Interviewer: What is the target?

Designer: A Bacteroidota protein containing a co-chaperone DjlA N-terminal domain. Our sequence may be just one domain of it.

Interviewer: The target reads: MFLNLLKGEEKAAFLTLARRVISADSDIAQKEMTLLDSMKREMELEDELELKMAEGTIEQLCAVFSSSKSKVSALMELIGIGFVDGKFVHEEQEVIFEIARHMGISKEETTMYIDWARRVYVN

The starting design, a 63-residue minibinder, reads: ESELERDIRKLRRMAEDLRERIRELAREGNEAKARAAREALEIVEERAAYVMRRYEREKRRRR

Co-folded model of the target and the binder:
């Protein structure tokens, strides 16, 4: 939803991070996959950029984001993906906190974003 | 209701919730979380403005 603030490589890194969040739980929801396909289409992401990012570590993918705004935008969107089916399971939360750490976003700040997203997406 | 209209309504709800949360955090004296919530609000408001402009352009093209 906030993807208009991301640039080319950031879009590719974001999509790869989103796949990592979704894959943290072995029970991948069809709604999450449909959402990812829609995001890829909206971003008009080139296959070459996606392939470039596919093998990156979470640390490497996070290093692509160059500004506080792009990092917060990406993190908020990733949290939203975790709530797509009305849940945000522990495994997905652990990946979100790891991503936030590599983006320089504190646990306190990340918890604020998660609590807010729970109120907005679940209700 | 169109997809863009749903997005606009959702973004407005998100912004309203953030404004309320910012007031609560400021009253509690939690300036770190309040600043984080203000940054999120800026992002939500930028997205809402973008979606509204796109909606208005598409509405004009359909005439």
């Amino acid at each position: 939803m906030f993807l208009n603030l991301l640039k080319g490589e950031e879009k590719a890194a974001f999509l790869t991070l989103a796949r990592r969040v979704i894959s943290a739980d072995s029970d991948i929801a069809q709604k999450e996959m449909t959402l990812l396909d829609s995001m890829k289409r909206e971003m008009e992401l080139e296959d070459e950029l996606e392939l470039k990012m596919a093998e990156g570590t979470i640390e490497q993918l996070c290093a692509v984001f160059s500004s506080s705004k792009s990092k917060v935008s990406a993190l908020m969107e990733l949290i939203g993906i975790g709530f797509v089916d009305g849940k945000f399971v522990h495994e997905e939360q652990e990946v979100i906190f790891e991503i936030a750490r590599h983006m320089g976003i504190s646990k306190e700040e990340t918890t604020m974003y998660i609590d807010w997203a729970r109120r907005v997406y679940v209700n | 209701e169109s997809e863009l209209e749903r997005d606009i309504r959702k973004l407005r709800r998100m912004a309203e919730d953030l404004r309320e949360r910012i007031r609560e955090l400021a009253r509690e004296g939690n300036e770190a979380k309040a600043r984080a919530a203000r940054e999120a609000l800026e992002i939500v408001e930028e997205r809402a403005a973008y979606v509204m402009r796109r909606y208005e352009r598409e509405k004009r093209r359909r005439r």

Where is the site?

Designer: It spans the target's N-terminal M1 and F2, a helical stretch from S68 to M76, and another from E108 to Y121. Two binder helices lie against it. All structures and binding outcomes here are computed by a model, not measured.

Interviewer: Each round mutates the baseline, the best binder so far. We begin with R47->I in helix 2. The arginine touches target M1 and F2, hydrogen-bonds to M1's backbone and forms a salt bridge with target E42. Is binding predicted to suffer?

Designer: Yes, severely. The model finds no reliable placement for the binder. Isoleucine can make neither polar interaction, which may be why.

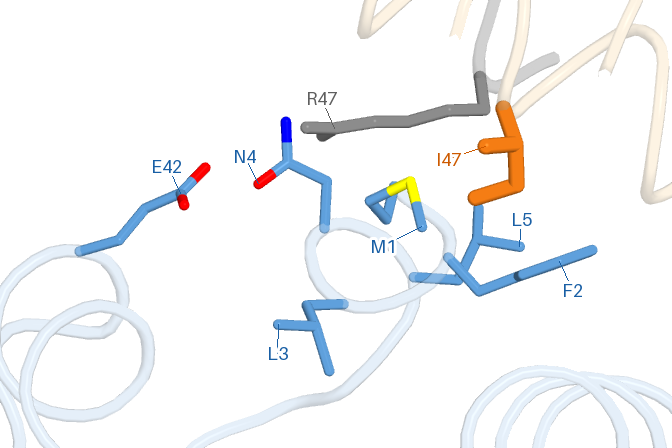
R47->I near target M1, F2 and E42, with the old side chain gray, the new one orange and target residues blue. Only one of the repeated predictions is pictured each time, with dashes for its possible hydrogen bonds; some don't hold up in repeat predictions, and the text doesn't count them.

Interviewer: Next come D17->Q and I43->W. In helix 1, D17 touches target W116 and pairs with R119. In helix 2, I43 nestles among target F2, L5, K69, V72, S73 and M76. Does predicted binding strengthen or weaken?

Designer: It weakens greatly, leaving the binder's position uncertain. Tryptophan may overfill that pocket, but glutamine also gives up a salt bridge, so neither takes the blame alone.

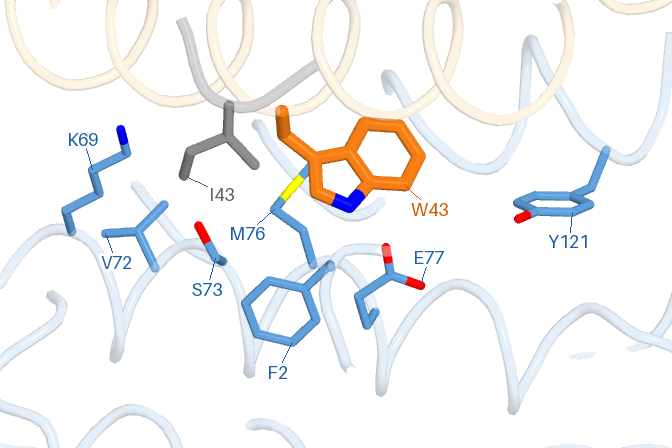
I43->W near target F2, K69, V72, S73 and M76.

Interviewer: Tell me whether R47->S, replacing the arginine that reaches target M1, F2 and E42, improves predicted affinity.

Designer: Yes, it improves, and S47 enters the baseline. Serine keeps the hydrogen bond to M1's backbone and the F2 contact, so the salt bridge appears dispensable. Binder M14 now reaches target Y121, and binder E46 reaches target L5. A small polar residue may let the helices settle closer.

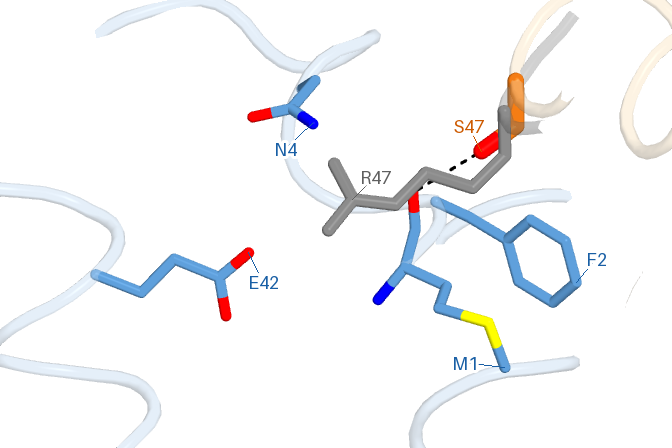
R47->S near target M1, F2, N4 and E42.

Interviewer: L18, in helix 1, rests against target W116. With L18->F, is the binder expected to hold on as well?

Designer: No, far less well, and no convincing complex emerges. The rigid ring may be too bulky beside the tryptophan.

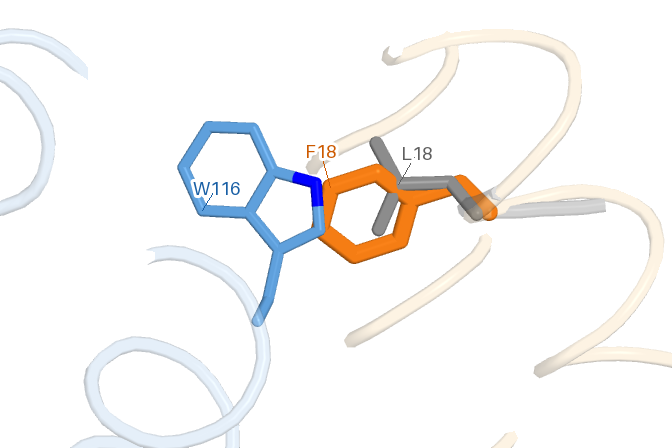
L18->F beside target W116.

Interviewer: A37, in helix 2, touches target M112. Does A37->V impair predicted binding?

Designer: Yes, badly. The model cannot settle on a binding arrangement. Valine's extra methyl groups probably need more room than this spot offers.

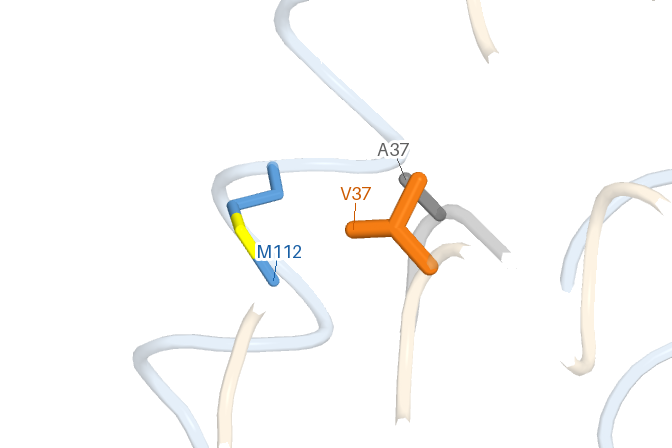
A37->V beside target M112.

Interviewer: Now D17->L with E20->D, both in helix 1. D17 contacts target W116 and R119, while E20 only grazes R119. Is predicted binding stronger or weaker?

Designer: Stronger, and both mutations carry forward. L17 lies against target R119 and V120, D20 makes no lasting contact, and binder M14 gains a backbone hydrogen bond to W116. Leucine plausibly suits valine and arginine's hydrocarbon stem, though this round cannot separate the two mutations.

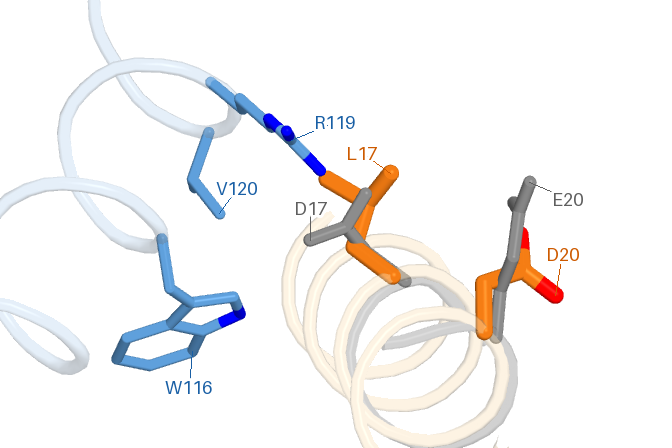
D17->L and E20->D near target W116, R119 and V120.

Interviewer: A40, in helix 2, sits against target M76 and Y113. Does A40->Q improve predicted affinity?

Designer: No, it drops sharply, with no dependable bound structure. A long polar side chain probably fits poorly in this close, largely hydrophobic spot.

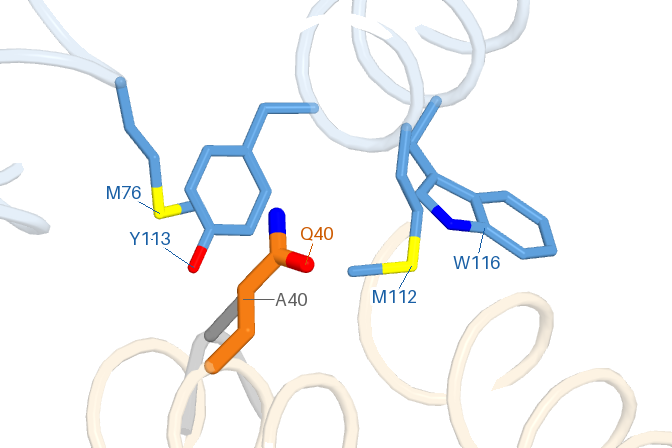
A40->Q among target M76, M112, Y113 and W116.

Interviewer: S47 hydrogen-bonds to target M1's backbone and touches F2. Does S47->M hold on as well in the model?

Designer: No, far less well. Methionine touches M1 and F2, but the hydrogen bond is gone. Arginine and serine both make it, whereas isoleucine and methionine side chains cannot, suggesting that this bond matters more than size.

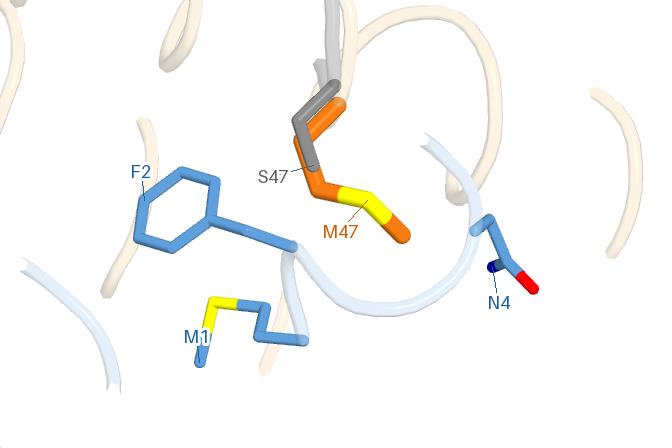
S47->M near target M1, F2 and N4.

Interviewer: On the present baseline, A37 still touches target M112. Does A37->V impair predicted binding here?

Designer: Yes, heavily again, and the binder has no clear placement. The mutations at 17 and 20 apparently create no room for valine.

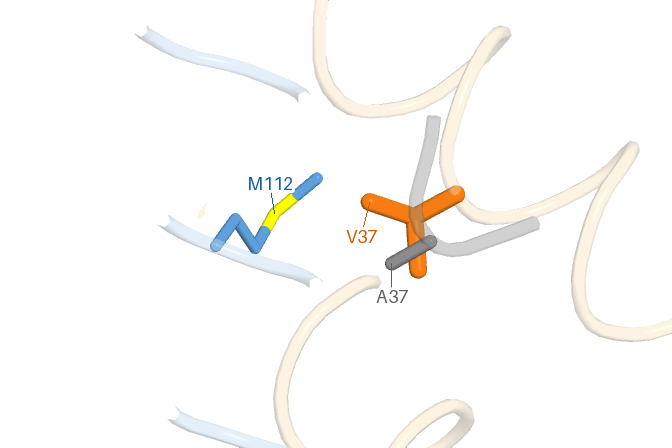
A37->V next to target M112.

Interviewer: Take N30->Y with I43->N. N30, in the connecting loop, hydrogen-bonds to target E108. I43 contacts target F2, K69, V72, S73 and M76. Is the pair predicted to strengthen or weaken binding?

Designer: To weaken it greatly, with no trustworthy complex. Burying polar asparagine among hydrophobic residues could be costly, but tyrosine may also disrupt the loop's hydrogen bond.

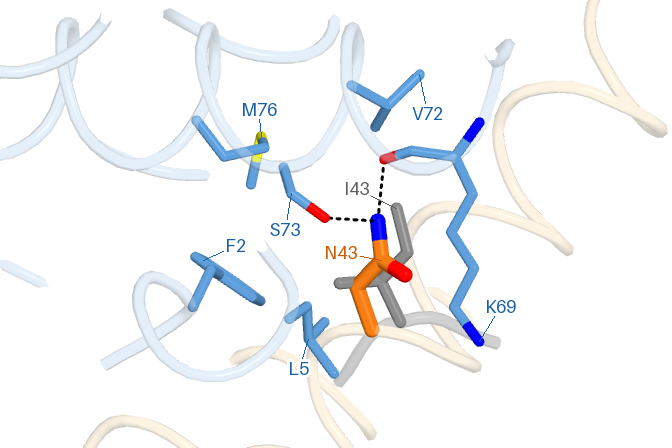
I43->N among target F2, L5, K69, V72, S73 and M76.

Interviewer: L18 still leans on target W116. Does L18->F improve predicted affinity on this baseline?

Designer: No, it falls steeply. This time the ring does touch W116, but binder M14 loses its hydrogen bond to that residue, L17 leaves target V120, and N30 loses its bond to target E108. The extra bulk may shift the whole binder.

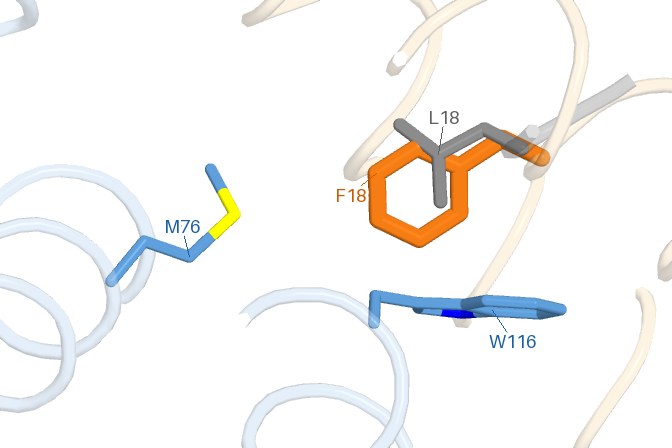
L18->F near target M76 and W116.

Interviewer: A36, in helix 2, touches target E109 and Y113, and its backbone hydrogen-bonds to Y113. Is A36->N expected to hold on as well?

Designer: No, much less well, and the model cannot position it with confidence. Where the backbone comes this close to the target, asparagine probably crowds the contact.

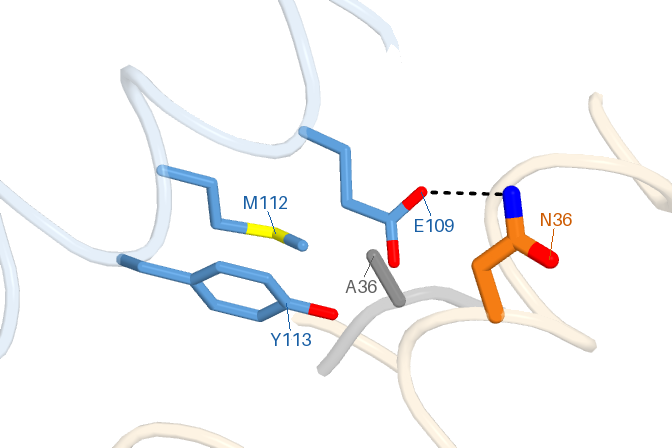
A36->N near target E109, M112 and Y113.

Interviewer: Next are E39->F and I43->V in helix 2. E39 hydrogen-bonds to target S68 and touches V72, while I43 fills the pocket by target F2 and M76. Do they impair predicted binding?

Designer: No, it stays about the same, so the baseline stands. F39 lies across target S68, K69 and V72. V43 keeps F2, S73 and M76 but lets go of K69 and V72, and binder E46 gains contact with K69. The ring may cover what the shorter valine leaves exposed.

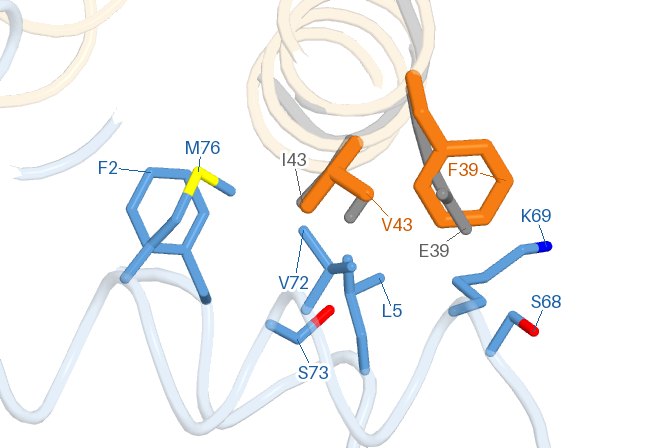
E39->F and I43->V near target F2, S68, K69, V72, S73 and M76.

Interviewer: Consider M14->E with A36->S. M14, in helix 1, touches target M1, F2, W116 and V120, with a backbone hydrogen bond to W116. A36 meets target E109 and Y113. Stronger or weaker predicted binding?

Designer: Far weaker, with no credible placement. Burying a charge in that hydrophobic patch is a likely cause, but serine may also disturb the close fit at 36.

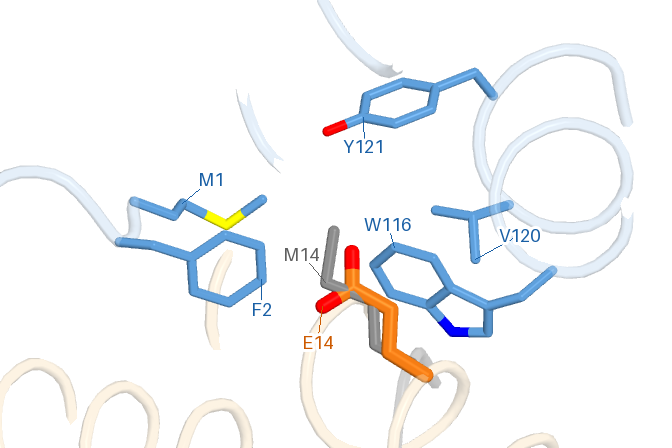
M14->E among target M1, F2, W116, V120 and Y121.

Interviewer: Does L18->I, at the leucine touching target W116, improve predicted affinity?

Designer: Yes, and I18 joins the baseline. It still touches W116, as binder L17 and R21 now do, and binder R13 reaches target V120. Meanwhile, M14 loses target F2 and its hydrogen bond to W116, and L17 leaves V120. Branching nearer the backbone may seat the helix better around the tryptophan. Phenylalanine shares some of those losses, so they alone cannot explain its result.

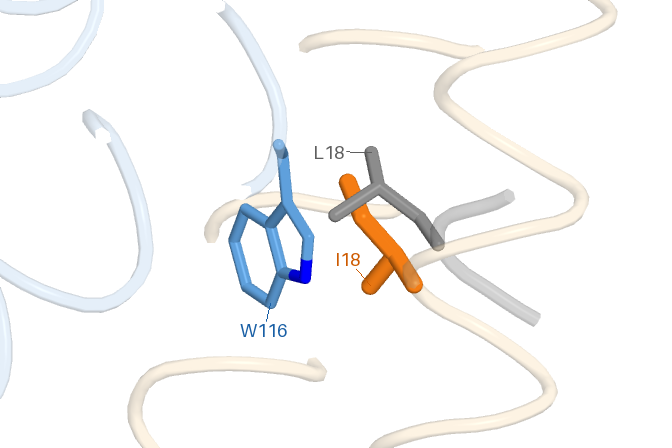
L18->I beside target W116.

Interviewer: Now L11->A with R63->Q. L11, in helix 1, touches target M1 and F2, while the terminal R63 has no persistent target contact. Is this variant expected to hold on as well?

Designer: No, less well. A11 keeps M1 but loses F2, and binder D7 loses M1. Q63 stays clear of the target. Thinner coverage of the target's N-terminus is the likelier cause, though neither mutation is tested alone.

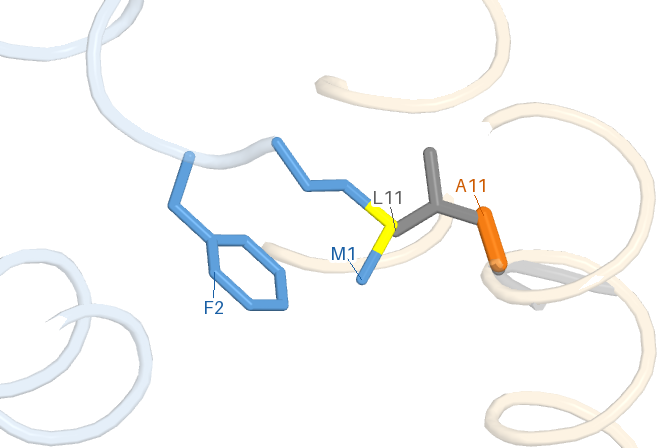
L11->A beside target M1 and F2.

Interviewer: I18 rests on target W116. Does I18->M impair predicted binding?

Designer: Yes, it does. Methionine still touches W116, but binder A40 loses its contact with that residue. Leucine, isoleucine, phenylalanine and methionine can all reach the tryptophan, so shape seems decisive, with compact, branched side chains faring best.

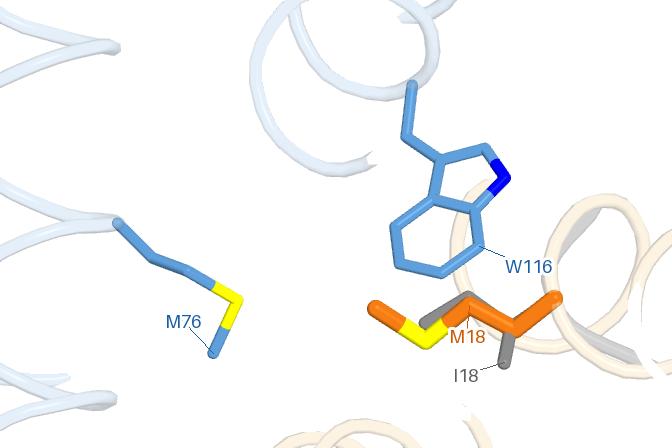
I18->M near target M76 and W116.

Interviewer: Which design is best overall?

Designer: The one carrying D17->L, E20->D, L18->I and R47->S. Its predicted binding is far better than the starting design's, and the model is confident of its interface. It reads: ESELERDIRKLRRMAELIRDRIRELAREGNEAKARAAREALEIVEESAAYVMRRYEREKRRRR

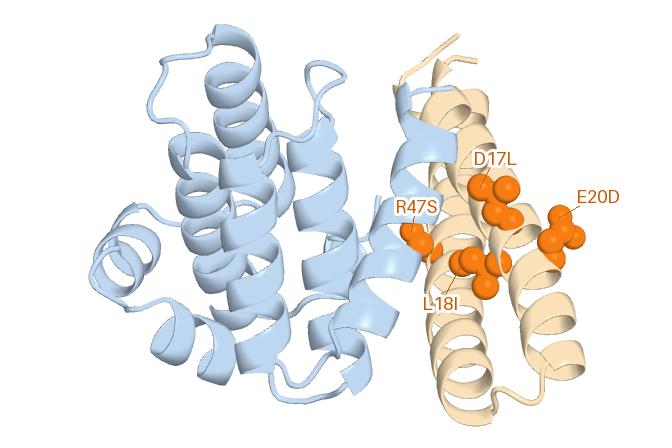
The whole final complex, with the target pale blue, the binder pale orange and side chains that differ from the start as orange spheres.

Interviewer: What does this target want from a binder?

Designer: The predictions favor hydrophobic cover around target W116 and F2. Binder M14, L17 and I18 gather around W116, while L11, I43 and V44 meet F2. Isoleucine does best at 18 and holds the pocket at 43, where valine is tolerated alongside F39. The evidence at 11, 14, 17 and 43 comes only from paired mutations.

They also favor alanine at binder positions 36, 37 and 40, and a small hydrogen-bond donor at 47 for target M1's backbone. Around the edge, binder E39, E46, Y50 and R54 make polar links to target S68, K69, N4 and E42, respectively.

The predictions argue against enlarging those alanines, placing phenylalanine or methionine at 18, or making 47 hydrophobic. More tentatively, they disfavor a charge at 14, shrinking 11, and a very bulky or polar residue at 43.